# Substitutions in a minibinder against ZapA

The target was the cell division protein ZapA from the Bacteroidota/Chlorobiota group.

Target sequence: MADPEPTKSIRVRILGREYALRVREDDEAHTRRIASSVDARMKQFKDNHPDQAELTTAVMTALTLAEELYLQREEHEDGTTALNEELARLSKQLEEATPAPDDAPDADAQAAGDSPDGPTP

Starting binder sequence: MDKLKELLSWAKDFLENDDDDDFDDDEEEFVEALIEFLEELLAEAKANAKGKGKGGDFIFEFEGDPDDPLDIFIIFALMIAFLVENNS

Modelled complex:
Amino acid sequence: MADPEPTKSIRVRILGREYALRVREDDEAHTRRIASSVDARMKQFKDNHPDQAELTTAVMTALTLAEELYLQREEHEDGTTALNEELARLSKQLEEATPAPDDAPDADAQAAGDSPDGPTP
Amino acid sequence: MDKLKELLSWAKDFLENDDDDDFDDDEEEFVEALIEFLEELLAEAKANAKGKGKGGDFIFEFEGDPDDPLDIFIIFALMIAFLVENNS
């Protein structure tokens, strides 16, 4: 707050949505280039996967960039413990959501002992 | 690294195979976990910049309070892209 550098509000468009960003005046061109790069990545994803929802596009683009950043940080330092713990947690949640939905929504389906397998008493 | 690539593959399969437009409980939990992961990534990157004595601010600040997951992930992608370029 002690820095009286002039700032301004700009609008950038990504996936057809506008976002207001506050930037230093000298950083406007750089910020617009970053936003254009992100928009191009997302449009490329949509062109390659035309049946995917826009949310999927945004999620996958963010995760791809996170992978790039994580690799840069691992090179500088021995990786971040917090990121590794979060990755482990996400893997566990994916495992709970993915490997069971088909073969066992069985909160107890097998325990339905009154199934009509027999002539009911 | 192998974990992150596995996560990306699982997320892609999960999101592509869900034909329902509705989020079920598992999808909501997965999206929330992704948001937490990205928030922690950004917080750690910002703290690391401060440790170098450079102030640690991004060159831009988002003006708004997004609560739509689509907007949230678009903003995350924008912030991460800045960090990727700034660290290269």

No measurements entered this review; every structure and outcome was predicted.

## Step 1: Glu40Pro and Phe62His

Binder Glu40, in helix 2, lay near the like-charged target Glu86, while Phe62, in the binder's strand, rested against target Tyr19 and Leu21. Modeled together, Glu40Pro and Phe62His appeared to leave binding about the same. Pro40 made no steady contact, and His62 formed a backbone hydrogen bond with target Ala20 as its neighbors lost theirs. Gains and losses may have canceled. The starting design remained the template, the best design so far.

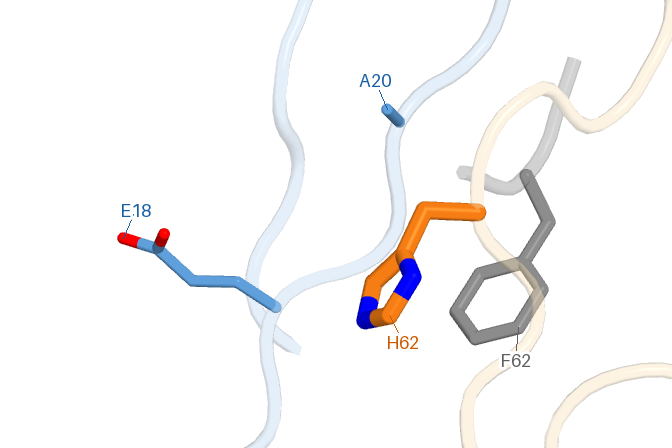
Phe62His beside target Glu18 and Ala20, with the old binder laid onto the new pose, the old side chain gray, the new one orange and target residues blue. Throughout, dashed lines are the polar contacts of just the one model drawn; the text counts only contacts that most of the models share.

## Step 2: Asp26Tyr and Glu36Ile

In binder helix 2, Asp26 only grazed target Ala97, and Glu36 had no steady partner. Introduced into this binder, Asp26Tyr and Glu36Ile were predicted to be neutral for binding. Neither new side chain settled against the target, which probably explained the result, and neither was kept.

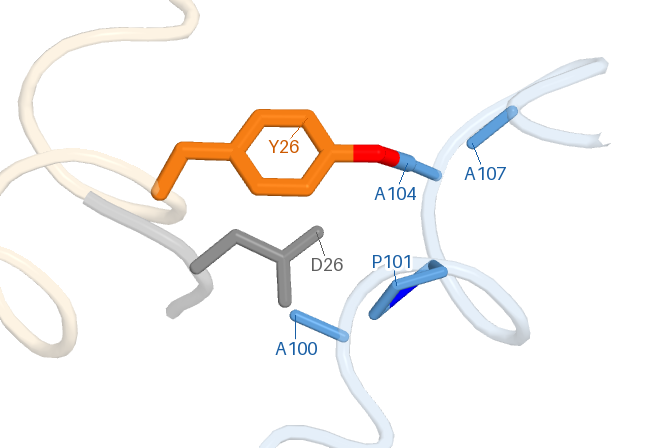
Asp26Tyr with target Ala100, Pro101, Ala104 and Ala107, the old binder overlaid on the new pose.

## Step 3: Ile59Pro

Binder loop residue Ile59 touched target Asp27, His30 and Thr31. The Ile59Pro variant was predicted to preserve affinity. Proline retained only the Asp27 contact, suggesting that the others contributed little. The template was unchanged.

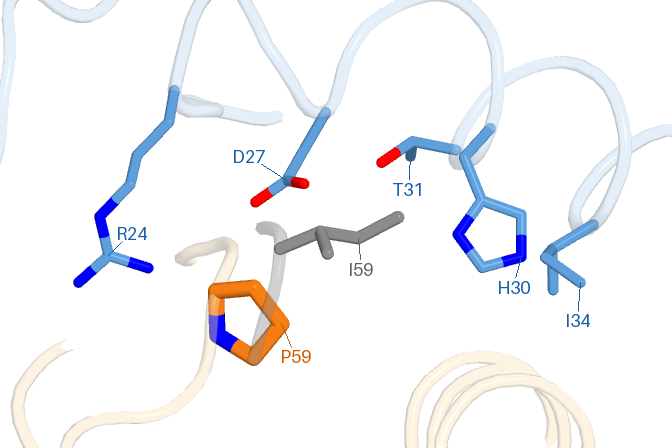
Ile59Pro with target Asp27, His30 and Thr31.

## Step 4: Phe82Tyr

The substitution added a hydroxyl to binder Phe82, which leaned from helix 3 onto target Ile34. The predicted hold on the target was neither tighter nor looser. Tyr82 touched target His30, Thr31 and Ile34 and hydrogen-bonded to Thr31, perhaps only repaying the cost of taking the hydroxyl out of water. Phenylalanine stayed.

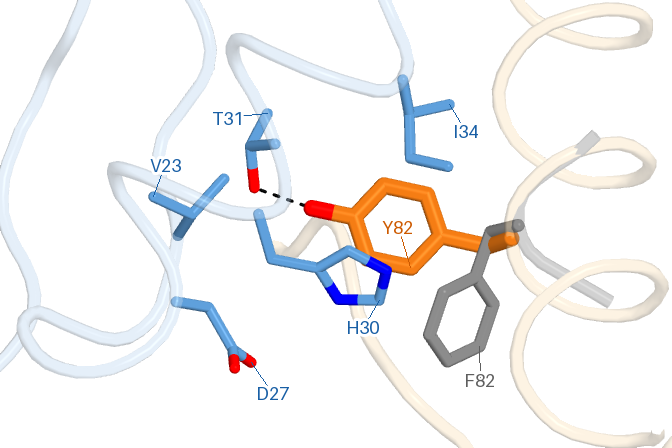
Phe82Tyr with target His30, Thr31 and Ile34.

## Step 5: Asn48Asp, Glu63Asn, Phe73Met and Ile80Leu

Binder Asn48 brushed target Arg73. Glu63, just past the binder's strand, hydrogen-bonded to target Ser9 and Ala20 and formed a salt bridge with Arg22. In binder helix 3, Phe73 covered target Ala58 and Val59, and Ile80 met target Leu65, Ala66 and Leu69. The variant was predicted to bind better and became the template.

Asn63 gave up the salt bridge but added a hydrogen bond to the backbone of target Ala20. Leu80 shifted from target Leu69 toward Ala62, while Asp48 and Met73 kept the same partners. Binder Glu44 also gained a salt bridge with target Arg73. Better strand pairing or helix fit may have helped, but no substitution was tested alone.

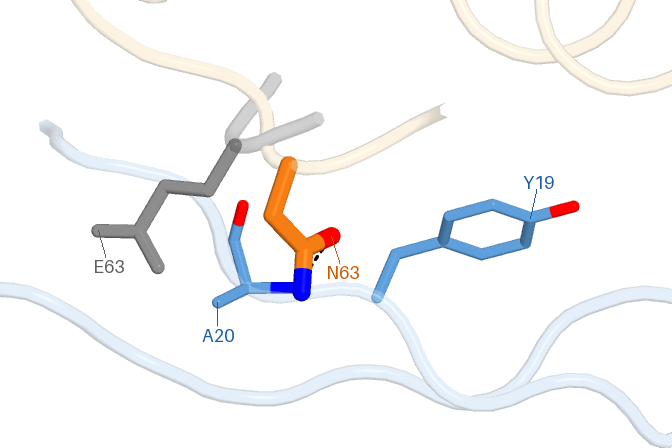
Glu63Asn with target Tyr19 and Ala20, the old binder overlaid on the new pose.

## Step 6: Glu27Tyr, Leu38Trp, Phe60Tyr and Glu61Gln

Binder Glu27 lightly touched target Leu55, as Leu38 did target Ala62 and Ala66. In the binder's strand, Phe60 lay against target Thr7 and Arg22 through Arg24, and Glu61 formed a salt bridge with Arg22. Predicted binding after these substitutions was reduced, and they were dropped.

The pose shifted. Tyr27 reached target Thr56 and Tyr60 kept the old contacts, but Trp38 found no steady partner and Gln61 lost the salt bridge. Either the lost charge or the bulk of tryptophan could have been responsible.

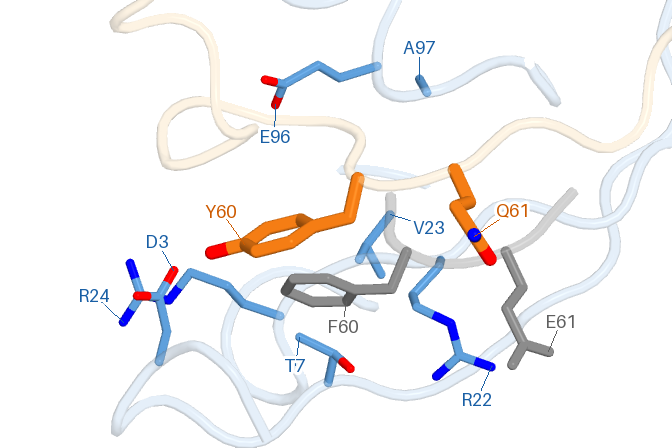
Phe60Tyr and Glu61Gln with target Thr7, Arg22, Val23 and Arg24.

## Step 7: Met1Ser and Leu70Val

Binder Met1 touched target Tyr70 and hydrogen-bonded to it through the backbone. Binder Leu70, early in helix 3, sat against target Arg17, Glu54 and Leu55. When modeled, Met1Ser with Leu70Val appeared to enhance binding, and both entered the template.

Ser1 had no steady contact in this model, and Val70 kept leucine's partners. Nearby, binder Ile74 regained contacts with target Leu15 and Met42 that had disappeared in step 5. The smaller valine may have let helix 3 seat more closely, although its effect was not isolated.

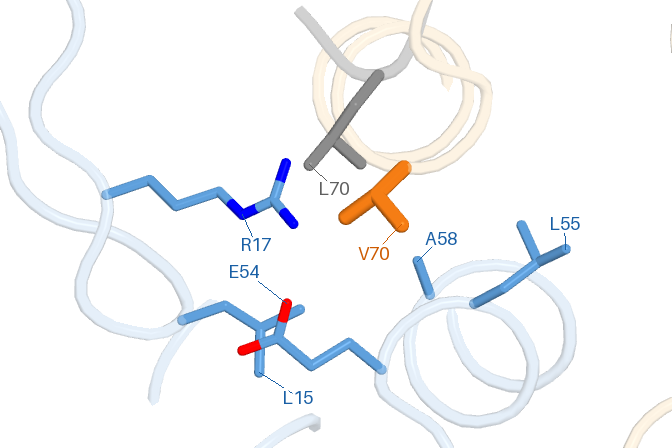
Leu70Val with target Leu15, Arg17, Glu54 and Leu55.

## Step 8: Ser1Met, Asn63Glu, Val70Leu and Leu80Ile

Binder Ser1 had no steady partner, and Asn63 bonded to the backbone of target Ala20. Binder Val70 met target Arg17, Glu54 and Leu55, while Leu80 met target Ala62, Leu65 and Ala66. Restoring the starting residues was a large setback for predicted binding, so the template stood.

Glu63 recovered its salt bridge with target Arg22, but binder Phe60 lost its packing against target Arg22 and Arg24, and Ile80 moved off target Ala62. The result supported the template's residues as a group without showing which mattered most.

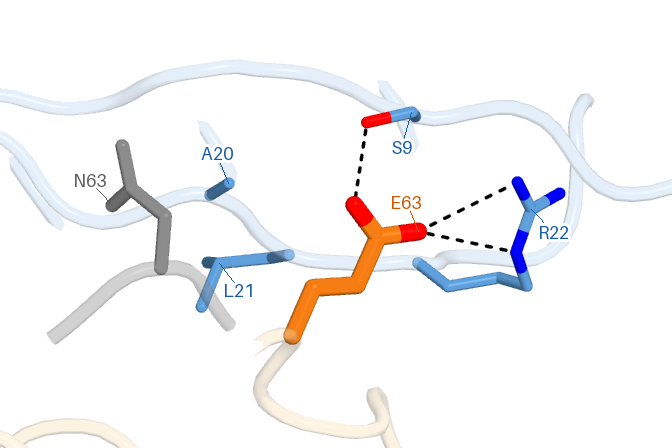
Asn63Glu with target Ser9, Ala20, Leu21 and Arg22, the old binder overlaid on the new pose.

## Step 9: Leu7Trp, Phe30Val, Glu44Ser and Val84Ser

On the binder, Leu7 grazed target Leu63, Phe30 touched target Val59, Glu44 paired with target Arg73, and Val84 rested on target Glu68 and Leu69. The combination was predicted to lower affinity and was set aside.

Trp7 and Val30 made no steady contact, while Ser44 and Ser84 hydrogen-bonded to target Arg73 and Gln72, respectively. Those bonds apparently did not make up for the lost nonpolar packing and salt bridge.

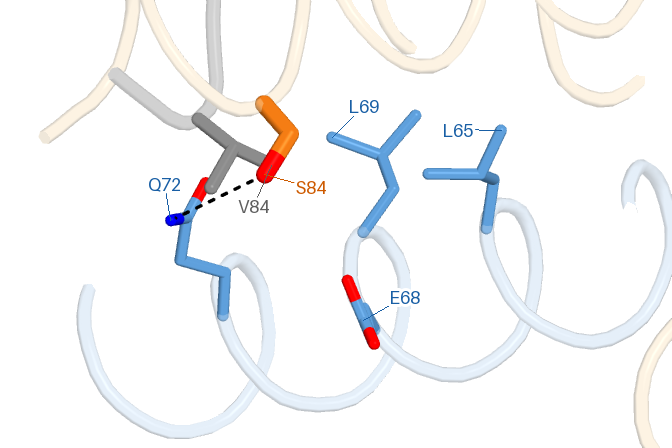
Val84Ser with target Leu65, Glu68, Leu69 and Gln72.

## Step 10: Ala81His

Histidine replaced binder Ala81, which faced target Leu65 from helix 3. The computed hold on the target was about as tight as before. His81 reached further, to target Ile34, Ser37 and Val38, and hydrogen-bonded to Ser37. There seemed to be room, but burying a polar ring may have offset the gain. Alanine was retained.

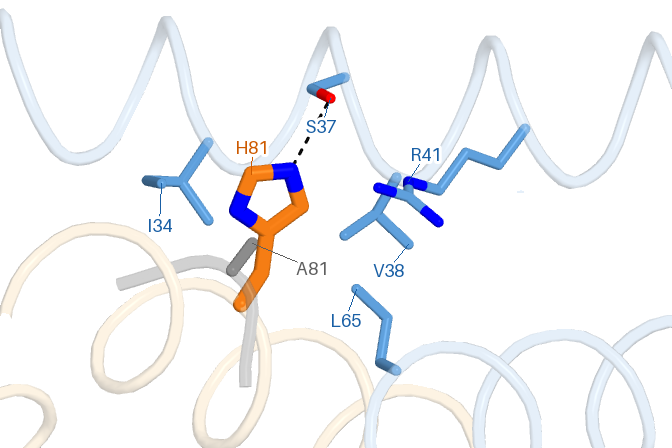
Ala81His with target Ile34, Ser37, Val38 and Leu65.

## Step 11: Leu15Phe and Glu85Leu

Binder Leu15, in helix 1, touched target Thr56, while Glu85, in helix 3, hydrogen-bonded to target His30 and lay against Ile34. The variant was expected to bind about as well as the template and was not adopted. Phe15 added contact with target Met60, and Leu85 kept the packing but lost the hydrogen bond, possibly an even trade.

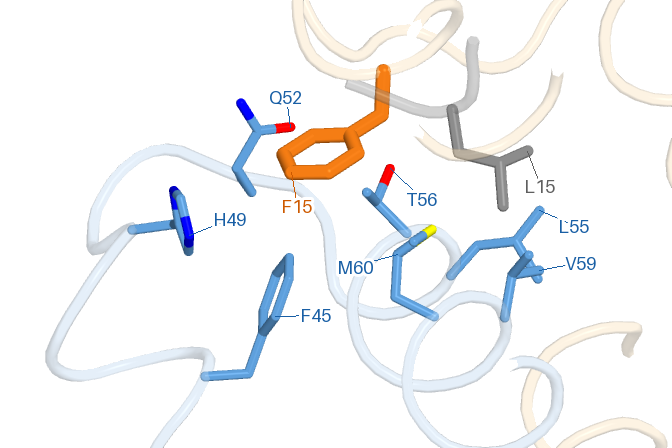
Leu15Phe with target Phe45, Thr56, Val59 and Met60.

## Step 12: Phe30Leu, Asp48Ser, Leu80Ser and Phe82Leu

Binder Phe30 met target Val59, and Asp48 skimmed target Arg73. In binder helix 3, Leu80 covered target Ala62, Leu65 and Ala66, and Phe82 covered target His30, Thr31 and Ile34. Predicted binding after the substitutions was greatly reduced, and none was kept.

Ser80 held only target Leu65, Leu82 lost target His30, Leu30 switched to target Leu94, and Ser48 hydrogen-bonded to target Arg73. Binder Phe60 also lost its backbone bond to target Arg22. Placing a small polar serine on a nonpolar patch was a plausible cause, though not an isolated one.

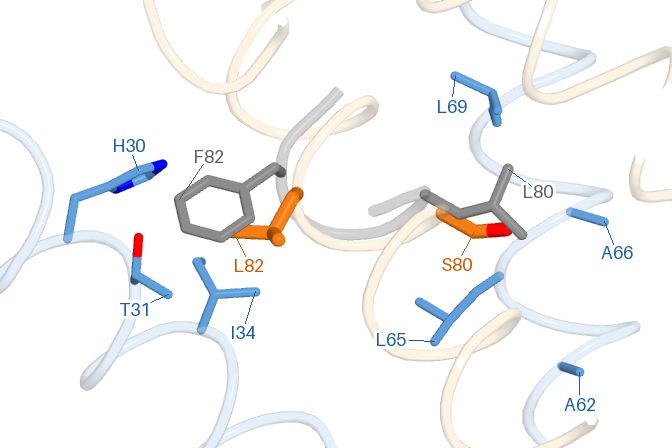
Leu80Ser and Phe82Leu with target His30, Ile34, Ala62, Leu65 and Ala66.

## Step 13: Phe62Trp and Asp71Ser

Binder Phe62 lay on target Tyr19 and Leu21. Asp71, in binder helix 3, formed a salt bridge with target Arg17 and a hydrogen bond with Tyr19. The modeled pair of substitutions appeared to impair binding and was discarded.

Trp62 kept the same partners, and Ser71 kept the hydrogen bond without the salt bridge. Binder Asp57 and Phe60 lost their backbone bonds to target Arg24 and Arg22, so a disturbed strand may have added to the cost of the missing charge.

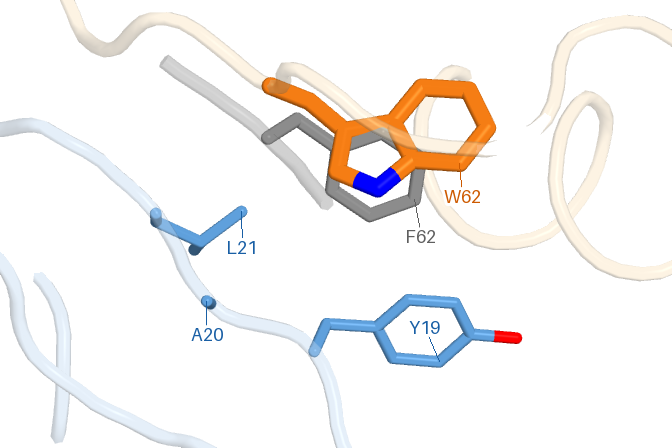
Phe62Trp with target Tyr19, Ala20 and Leu21.

## Step 14: Asp57Ala, Ile59Val, Met73Lys and Ile74Ala

In the binder's loop, Asp57 made a backbone hydrogen bond with target Arg24, and Ile59 touched target Leu21. In helix 3, Met73 covered target Ala58 and Val59, and Ile74 nestled among target Ile14, Leu15, Tyr19 and Met42. Together the substitutions were a severe setback for predicted binding and were not carried forward.

The complex could not be modeled reliably, so no new contacts could be read. Charge on a nonpolar surface from Lys73 and a cavity left by Ala74 were reasonable suspects.

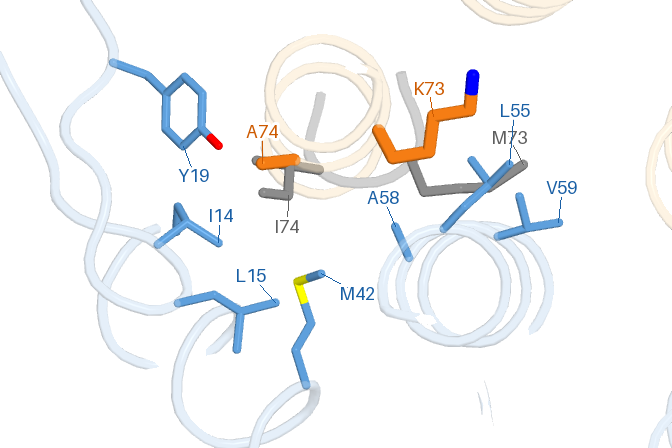
Ile74Ala and Met73Lys with target Ile14, Leu15, Tyr19, Met42, Ala58 and Val59.

## Step 15: Trp10Arg and Phe82Tyr

Binder Trp10, in helix 1, had no steady partner, and Phe82 touched target His30, Thr31 and Ile34. The variant was computed to preserve affinity, leaving the template unchanged. Arg10 made only glancing contacts around target Leu94 and Glu95, and Tyr82 rested on target His30 alone. As in step 4, the hydroxyl brought no evident benefit.

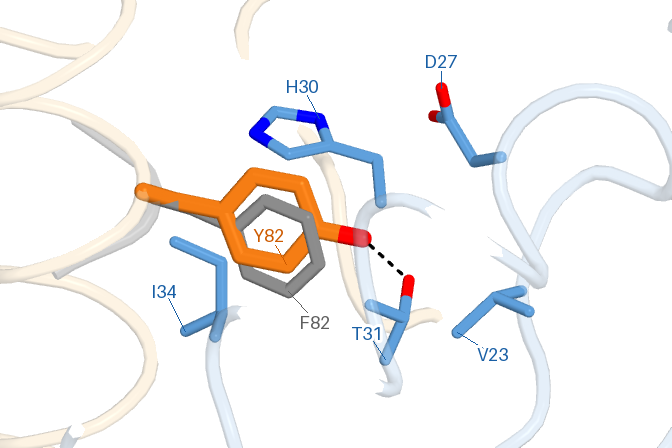
Phe82Tyr with target Val23, Asp27, His30, Thr31 and Ile34.

## Step 16: Phe58Met and Phe62Leu

Binder loop residue Phe58 brushed target Arg22 through Arg24, and Phe62 lay on target Tyr19 and Leu21. With both replaced, the predicted hold was looser, and the template stood.

Met58 reached target Leu21, but Leu62 made no steady contact, and binder Asp57 and Phe60 again lost their backbone bonds. Since histidine had been tolerated in step 1, a flat ring of moderate size may suit position 62, though it was never varied alone.

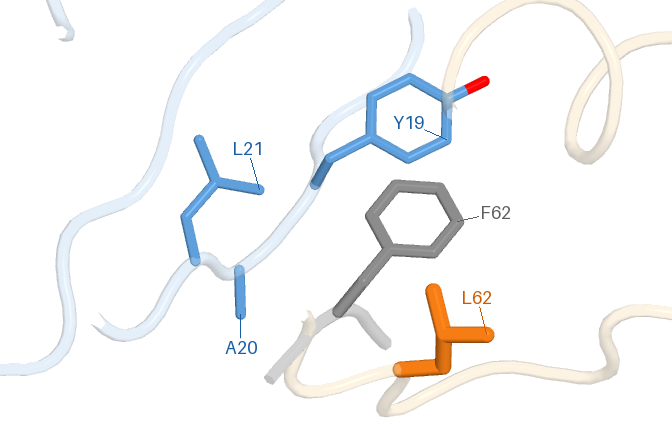
Phe62Leu with target Tyr19, Ala20 and Leu21.

## Step 17: Leu41Phe

Binder Leu41, in helix 2, sat against target Ala66 and Leu69. The Leu41Phe variant was predicted to bind better and became the template. Phe41 kept those partners and added target Tyr70. The broader aromatic packing apparently outweighed the loss of binder Glu44's salt bridge with target Arg73 and binder Ala45's contact with target Leu69.

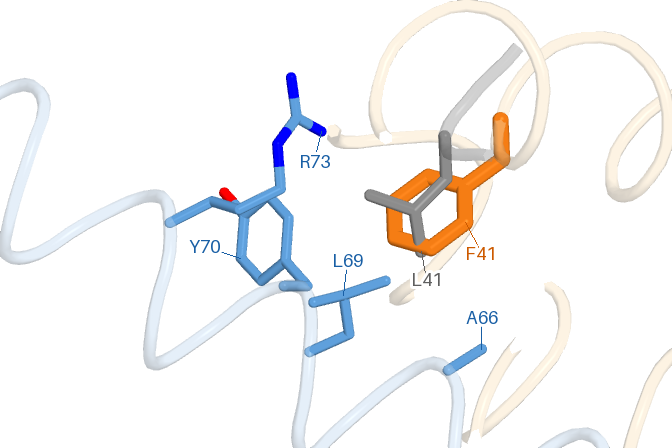
Leu41Phe with target Ala66, Leu69, Tyr70 and Arg73.

## The resulting design

The best design came from step 17 and carried Met1Ser, Leu41Phe, Asn48Asp, Glu63Asn, Leu70Val, Phe73Met and Ile80Leu. It was predicted to bind far better than the start, with a confidently modeled interface.

Final binder sequence: SDKLKELLSWAKDFLENDDDDDFDDDEEEFVEALIEFLEEFLAEAKADAKGKGKGGDFIFEFNGDPDDPVDIMIIFALMLAFLVENNS

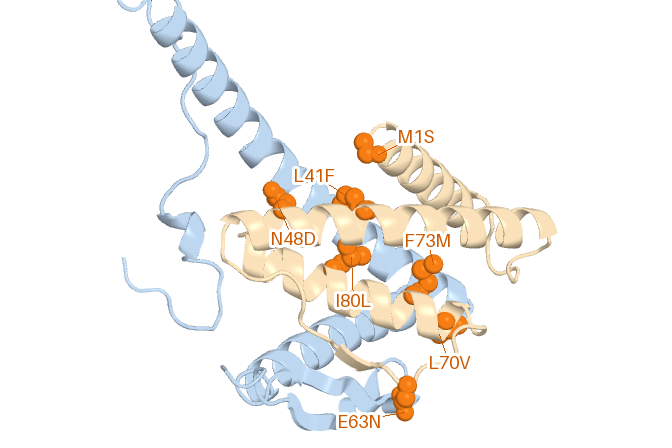
The whole final complex, with the target pale blue, the binder pale orange and side chains that differ from the start as orange spheres.

## What the predictions favored against ZapA

The predictions favored a nonpolar face on binder helix 3. Ile74 and Leu78 filled the region around target Ile14, while Val70, Met73 and Leu80 followed the target helix from Glu54 to Ala66. Beside them, phenylalanine at binder position 41, reaching target Tyr70, was the only gain traced to a single substitution.

They also favored backbone pairing with target Ala20 and Arg22 through binder positions 60 to 63, with a moderate aromatic ring at 62 and asparagine at 63. Acidic binder residues complemented the nearby arginines: Glu61 paired with target Arg22, and Asp68 and Asp71 with target Arg17.

Variants fared worse when they put small or polar side chains at binder positions 73, 74, 80 or 84, removed the charge at 61 or 71, or placed tryptophan or leucine at 62, although each warning came from combined substitutions. Extra contacts from binder positions 15, 81 and 82 were tolerated but brought no predicted gain.